The target is a PDZ domain of human Multiple PDZ domain protein: TIELQKKPGKGLGLSIVGKRNDTGVFVSDIVKGGIADADGRLMQGDQILMVNGEDVRNATQEAVAALLKCSLGTVTLEVGRIK

Starting antibody Fv (heavy chain H:, light chain L:, each numbered sequentially; target residues carry no prefix): VH: QVQLVQSGAEVKKPGSSVKVSCKASGYNITYYVIHWVRQAPGQGLEWMGEIFHLLDTIDYNQRFKGRVTITADESTSTAYMELSSLRSEDTAVYYCARFETGEDGKDVIWGQGTLVTVSS VL: DIVMTQTPLSLSVTPGQPASISCRSSQSLVNIDGFTYLHWYLQKPGQSPQLLIYEASNRASGVPDRFSGSGSGTDFTLKISRVEAEDVGVYYCMQALDHPDTFGQGTKLEIK

The predicted pose of the binder on its target:
Amino acid sequence: TIELQKKPGKGLGLSIVGKRNDTGVFVSDIVKGGIADADGRLMQGDQILMVNGEDVRNATQEAVAALLKCSLGTVTLEVGRIK
Amino acid sequence: QVQLVQSGAEVKKPGSSVKVSCKASGYNITYYVIHWVRQAPGQGLEWMGEIFHLLDTIDYNQRFKGRVTITADESTSTAYMELSSLRSEDTAVYYCARFETGEDGKDVIWGQGTLVTVSS
Amino acid sequence: DIVMTQTPLSLSVTPGQPASISCRSSQSLVNIDGFTYLHWYLQKPGQSPQLLIYEASNRASGVPDRFSGSGSGTDFTLKISRVEAEDVGVYYCMQALDHPDTFGQGTKLEIK
């Protein structure tokens, strides 16, 4: 579990990717100097499993992006990492 | 500065194959979906397929039925599209593109295009 | 396959005047997640395509606010409030709801 604090007018500095016909949304890029980068726990390839308690394992990348954008203040992420 | 750099133009004979490369500069293509799109001269755009190398999942436009093969090489950060049994109507500019979605919206980065000319 | 139909196929506009391009799909582009999978691209002469509008109405990064997208379901419109010389090129709508992804025929915008 990772908690990130959004600042007013600023996003998390996170890009995501998923295929339309596949399960899962993954971290594609972490913007240097952004909130996620400064926290340091997220990595490329991490699967986003939960956003603020909402299960997104079967969500589209568009839905996950909307959840991240609409979240204010603390954003709680649960992630999975492929070994 | 993010770039997709494609291999150079090719002239091919009918019946042969062409393999176009698409190298990511400064990024590892494994973590992105790479799309292939072509454009015949004076025509519109046609989607050929896509690959998400992290999961090794590939989707093809069935219009090309077995003639197109899309692959990726993580060690060189390069995606490939091979089109076999070439015909004159396969003459086109072939593009690779990287799609990504962020909290701040969508972005798409296109390669510069590779002209493939099929003539006898 | 979802068929995308654009009108007009060619448009000649005096600089500073508005332009409007229509795109229709053969089936609804609204997904079960509530999002509309319709995108607009501009291909300037001699260049690769570039994203203008995603999900029917959202401007891509760096796209001037004179570009706007609207519509839902099967009818979509791209509007340019005041055409500038740099806007010349071919405009394509694209659906990404169902494979294969498909494009409209393109609308060539020229300056009078």

All structures and changes in binding described here are predicted rather than measured.

The first design combines H:Y31F in CDR-H1 with H:T101S and H:E103D in CDR-H3, and predicted binding stays put. H:F31 lies against Q44 and G45 as the tyrosine did. H:S101 keeps the main-chain hydrogen bond to strand residue I16 but gives up the threonine's packing and its bond to Q61. The shorter H:D103 loses the K6 salt bridge and adds a hydrogen bond to the L14 backbone. The starting Fv remains the best design so far.

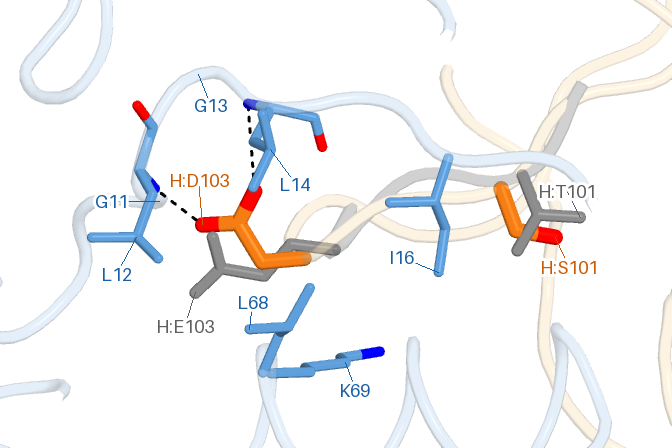
H:E103D and H:T101S near G11, L12, L14, I16 and L68, with old side chains gray, new ones orange and target residues blue. The close-ups each come from a single predicted structure, whose polar contacts are dashed; the discussion ignores those that don't recur across predictions.

The variant with H:T57D in CDR-H2 and L:Y37L in CDR-L1 should bind the target more tightly than the starting Fv. H:T57 hydrogen-bonded to D22, whereas the aspartate forms a salt bridge with K19, joining H:E50 and H:D59 around this loop lysine. L:L37 still touches E62 but lacks the tyrosine's hydrogen bond, and L:N31 now supplies one. The added charge pair is a plausible contributor, although the two substitutions are not separated. Both are carried forward.

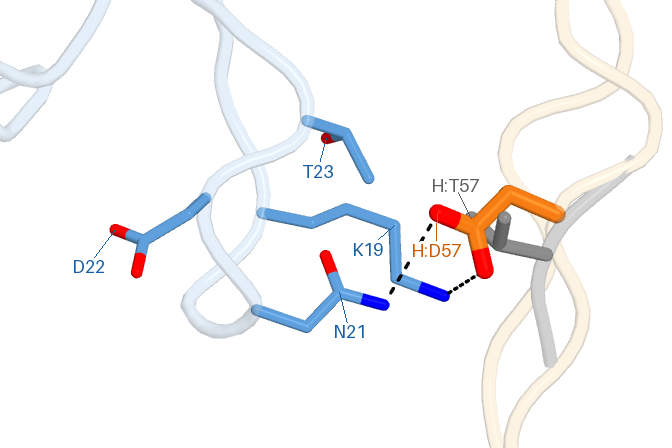
H:T57D beside target residues K19, N21, D22 and T23.

With H:Y32K, L:D33L and L:L97K, the modelled interface is likely worse than that of the best design so far. H:K32 trades aromatic packing on S28 for a salt bridge with D29. L:D33 hydrogen-bonded to both the backbone and side chain of T60, just before the target helix, whereas the nonpolar leucine only rests against A59. L:K97 finds no lasting partner. The lost contacts may outweigh the new charge pair, and the set is dropped.

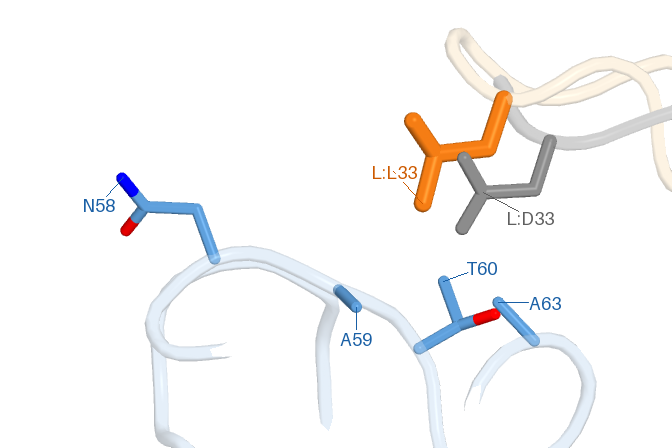
L:D33L with target residues N58, A59, T60 and A63.

For H:G102S, alone in CDR-H3, predicted binding goes up. Serine, like glycine, only grazes L14, S15 and A65, so its own contacts do not explain the gain. Nearby, however, H:E100 now packs against S15 and H:K106 forms a salt bridge with E62. Replacing a flexible glycine may settle the loop in a more favorable shape. The substitution is kept.

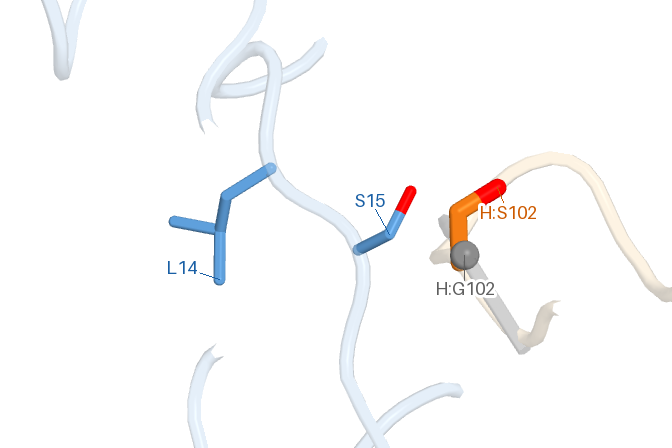
H:G102S next to target residues L14 and S15.

The H:T101S variant should bind about as well as the best design so far. Serine loses the threonine's packing on I16 and hydrogen bond to Q61, but the main-chain bond to I16 persists. This suggests that the position works chiefly through its backbone, which pairs with the target strand. Threonine stays for now.

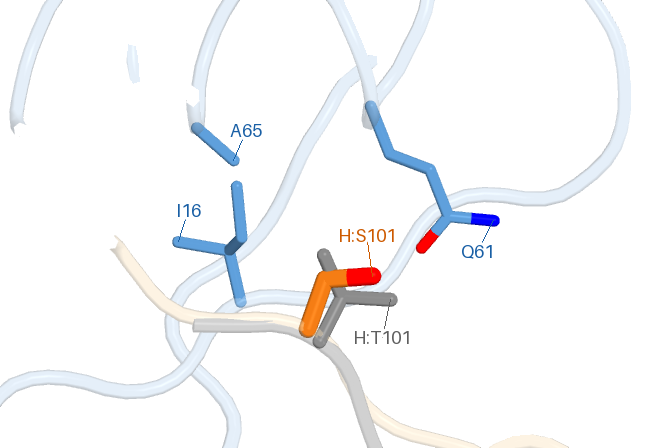
H:T101S among target residues I16, Q61 and A65.

Pairing H:T101S with L:H99A in CDR-L3 gives a modelled interface likely equal to that of the best design so far. Here the serine holds both the I16 and Q61 hydrogen bonds. L:H99 lay against R20, which the small alanine hardly reaches, so that packing appears dispensable. Neither substitution is adopted.

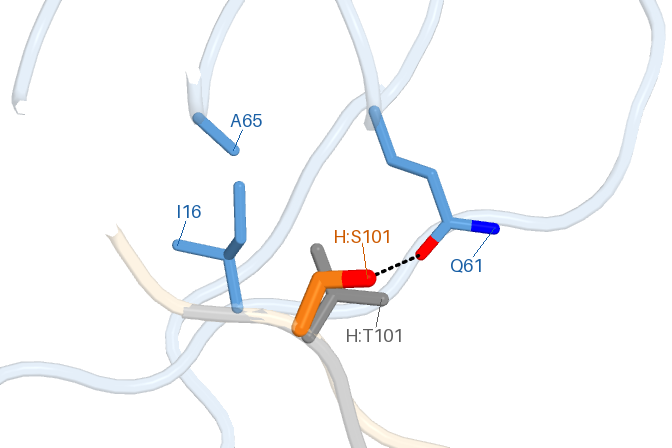
H:T101S, shown with I16, Q61 and A65 of the target.

With H:Y31T in CDR-H1 and H:L54S and H:D59W in CDR-H2, computed binding goes down. H:T31 gains hydrogen bonds to Q44 and the S28 backbone, but H:S54 abandons the leucine's contacts with F26 and G45. H:W59 cannot replace the aspartate's salt bridge to K19, and the H:E50 bridge to that lysine also disappears. Reduced hydrophobic cover and reduced charge pairing could both contribute. All three are discarded.

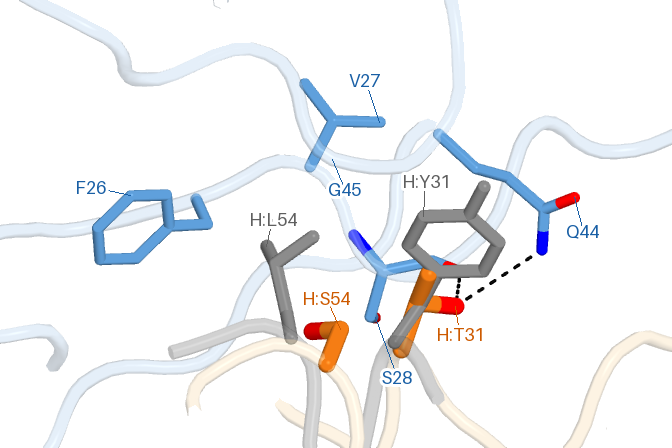
H:Y31T and H:L54S near target residues F26, S28, Q44 and G45.

The H:D57F variant should bind less tightly than the best design so far. Phenylalanine still lies against K19 but makes neither the salt bridge nor the backbone hydrogen bond of the aspartate, and H:E50 and H:F52 lose contacts with K19 too. Since this substitution is made alone, it suggests that a bulky ring disturbs the acidic cluster around the lysine. H:D57 is retained.

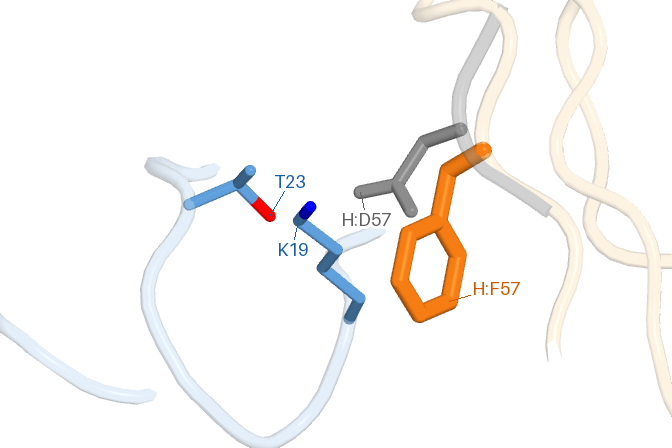
H:D57F beside target residues K19 and T23.

For H:S102T, the predicted interface is likely on a par with that of the best design so far. The extra methyl group turns a glancing approach to S15 into real packing, while H:L54 loses touch with G45. Either small hydroxyl side chain seems to suit this place in the loop, and serine remains.

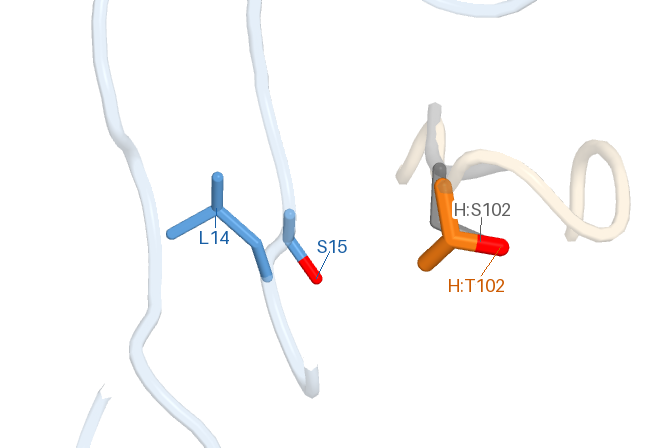
H:S102T alongside target residues L14 and S15.

When H:V33I, H:F99T, H:T101S and L:I32K are combined, predicted binding rises. In CDR-L1, L:I32 only touched N21, whereas the lysine forms a salt bridge with D22, hydrogen-bonds to the N58 backbone and lies along T60, linking two target loops. H:I33 keeps the valine's contacts with V17 and K19, H:T99 just reaches V17, and H:S101 retains the I16 backbone bond. The lysine gains the most visible contacts, but its contribution is not isolated. All four are carried forward.

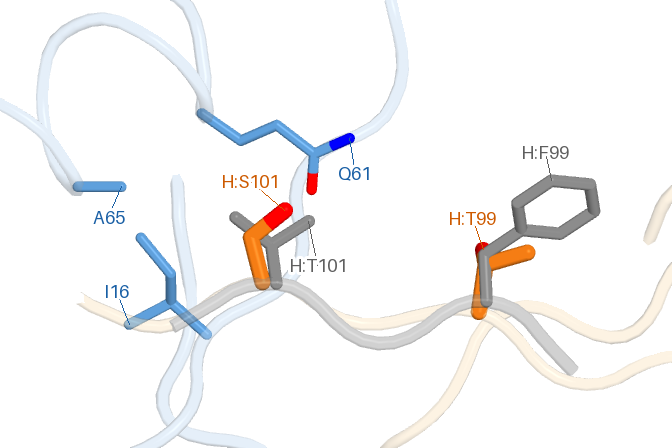
H:T101S and H:F99T with target residues I16, Q61 and A65.

The L:A96S variant is expected to bind as well as the best design so far. This CDR-L3 residue hydrogen-bonds to R20 through its backbone, which alanine and serine share, so the added hydroxyl apparently offers little. Alanine is kept.

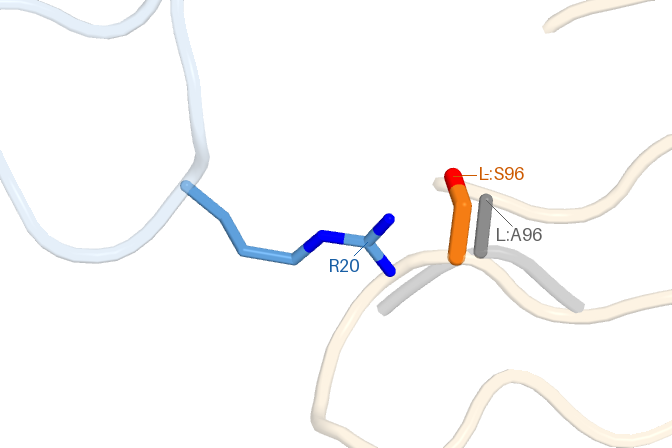
L:A96S next to target residue R20.

With H:F52W, H:I58Q, H:S101W and L:A96D, the computed interface likely matches that of the best design so far. H:W52 adds G18 to the V17, K19 and F26 surface covered by phenylalanine, and H:W101 spreads over I16, Q61, E62 and A65 while keeping its backbone bond. H:Q58 loses a faint contact with K19, and L:D96 preserves the main-chain bond to R20. The contacts do not explain why the extra packing brings no gain. The set is not adopted.

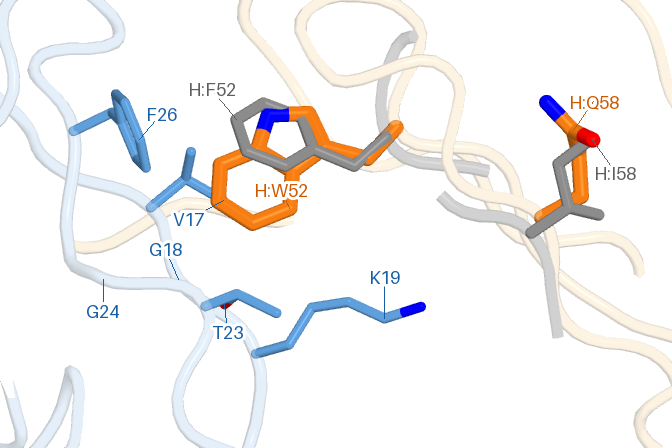
H:F52W and H:I58Q near target residues V17, G18, K19 and F26.

For H:I58T with L:A96S, predicted binding holds steady. Either side chain at H:58 only brushes K19, and L:S96 again bonds to R20 through its backbone. The salt bridge between L:K32 and D22 lapses without an evident penalty, a caution against resting too much on that one pair. Neither substitution is kept.

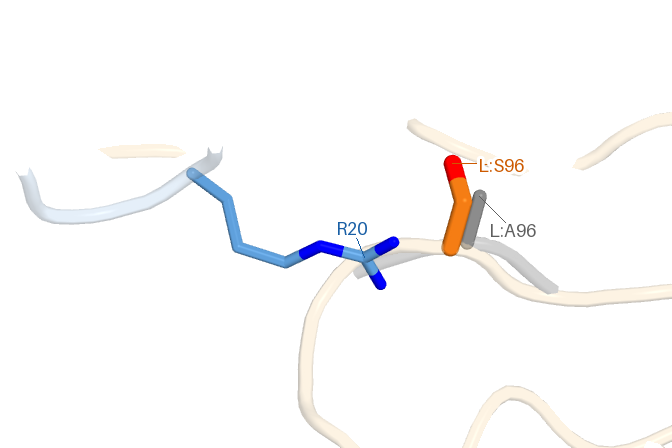
L:A96S, shown with R20 of the target.

The variant carrying H:K106Y, L:D98E and L:H99V should bind slightly more tightly than the best design so far. H:K106 has by now no stable target contact, and the tyrosine only skims Q61. In CDR-L3, L:E98 stays at the fringe of R20, and L:V99 gives up the histidine's hydrogen bond to it. H:S101 gains a hydrogen bond to Q61, but the contacts otherwise say little about this small improvement. All three are carried forward.

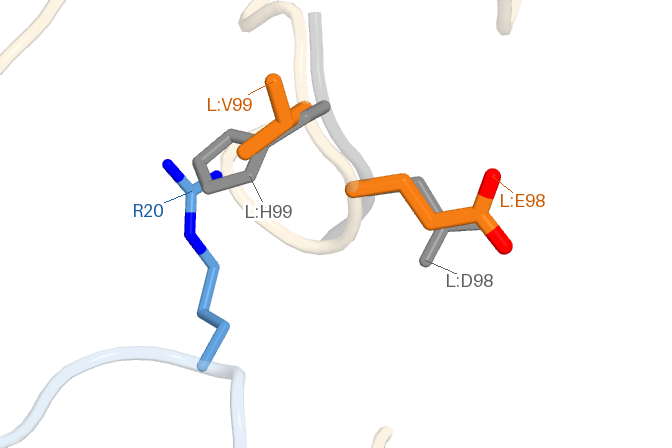
L:H99V and L:D98E around target residue R20.

For L:E55R in CDR-L2, the modelled interface is likely equal to that of the best design so far. The glutamate sat close to the like-charged helix residue E62, and arginine converts that pairing into a salt bridge. The exchange looks favorable, but the cost of desolvating the charges may cancel the benefit. L:E55 stays.

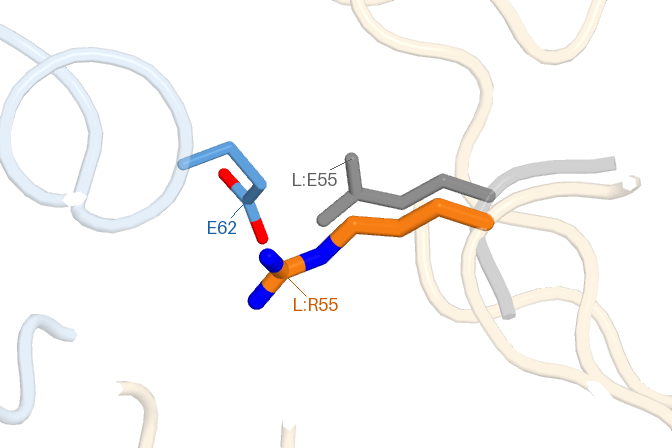
L:E55R beside target residue E62.

With H:E100K, H:S101L, L:F35N and L:E55K, expected binding is essentially unchanged. H:K100 replaces a like-charge approach to D29 with a salt bridge, and H:L101 packs against I16, Q61, E62 and A65. In return, L:N35 loses the ring's contacts with A63 and A66, L:K55 scarcely meets E62, and H:E103 loses its bridge to K6. Gains and losses may offset each other, and the set is not kept.

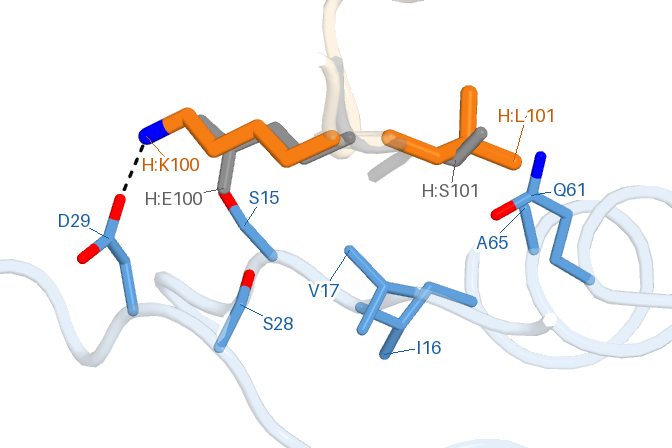
H:S101L and H:E100K among target residues S15, I16, D29, Q61 and A65.

The variant with H:F52V and H:E103D should bind more weakly than the best design so far. The H:F52 ring spanned V17, K19 and F26, whereas valine reaches only V17. H:D103 keeps the K6 salt bridge and the bond to the L12 backbone but no longer touches K69, and CDR-H1 loses contacts with S28 and G45. Lost aromatic cover is a plausible cause, although neither substitution is tested alone. Both are rejected.

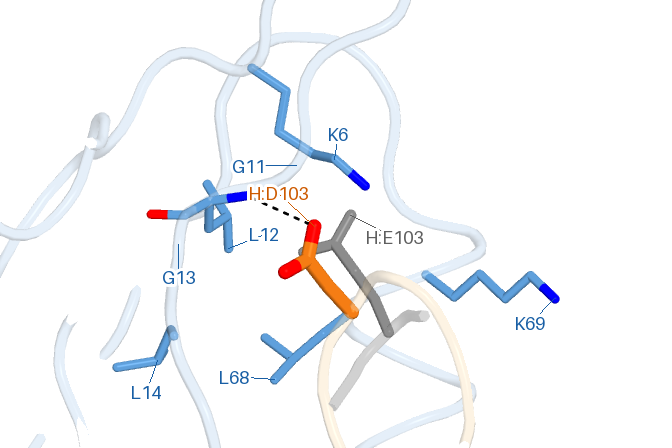
H:E103D with target residues K6, G11, L12, L68 and K69.

For H:L55I, H:T99D and L:V99A, the predicted interface is likely comparable to that of the best design so far. Isoleucine rests on F26 as leucine did, preserving a hydrophobic contact. H:D99 and L:A99 remain at the margins of V17 and R20 respectively, which may be why they matter little. None is retained.

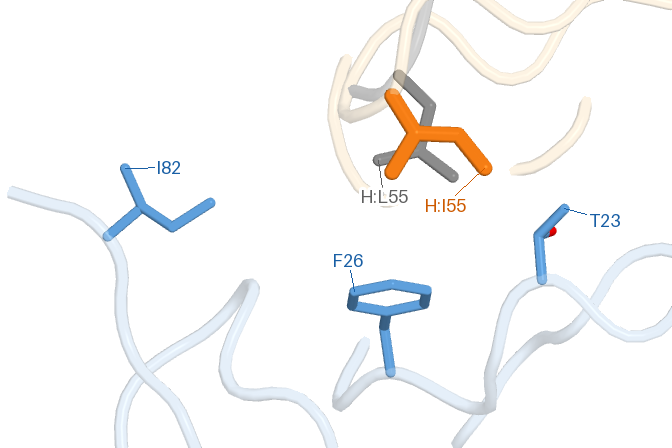
H:L55I near target residues T23, F26 and I82.

The best design overall carries H:V33I, H:T57D, H:F99T, H:T101S, H:G102S, H:K106Y, L:I32K, L:Y37L, L:D98E and L:H99V, and is predicted to bind far better than the starting Fv: VH: QVQLVQSGAEVKKPGSSVKVSCKASGYNITYYIIHWVRQAPGQGLEWMGEIFHLLDDIDYNQRFKGRVTITADESTSTAYMELSSLRSEDTAVYYCARTESSEDGYDVIWGQGTLVTVSS VL: DIVMTQTPLSLSVTPGQPASISCRSSQSLVNKDGFTLLHWYLQKPGQSPQLLIYEASNRASGVPDRFSGSGSGTDFTLKISRVEAEDVGVYYCMQALEVPDTFGQGTKLEIK

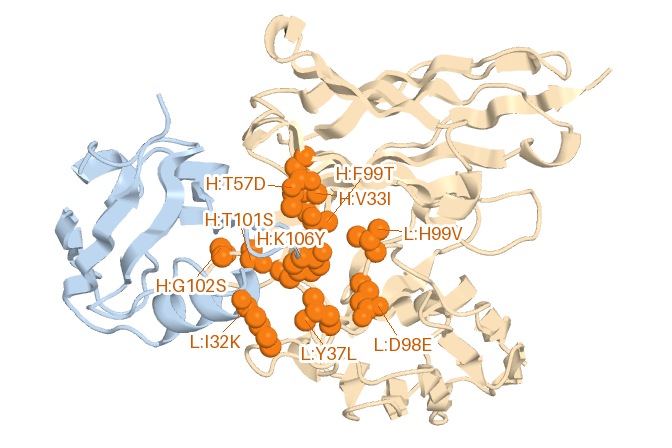
The whole final complex, with the target pale blue, the binder pale orange and side chains that differ from the start as orange spheres.

The predictions favor a binder that surrounds K19 with acidic side chains at H:50, H:57 and H:59, and covers V17 and F26 with an aromatic ring at H:52 and aliphatic residues at H:33, H:54 and H:55. In CDR-H3, they favor a backbone hydrogen bond from H:101 to I16, where small and large side chains are both tolerated, serine or threonine rather than glycine at H:102, and an acid at H:103 facing K6 and the L12 backbone. On the light chain, the best model places lysine at L:32 between D22 and N58, aspartate at L:33 against T60, and L:N31, L:F35 and L:L37 around E62, although none of these is tested singly.

The predictions disfavor a bulky ring in place of H:D57. They also disfavor combinations that remove the acid at H:59, shrink H:F52 or H:L54, or replace H:Y32 and L:D33 together. Extra bulk at H:101 and charge reversals facing D29 or E62 add contacts without improving predicted binding in the designs that contain them.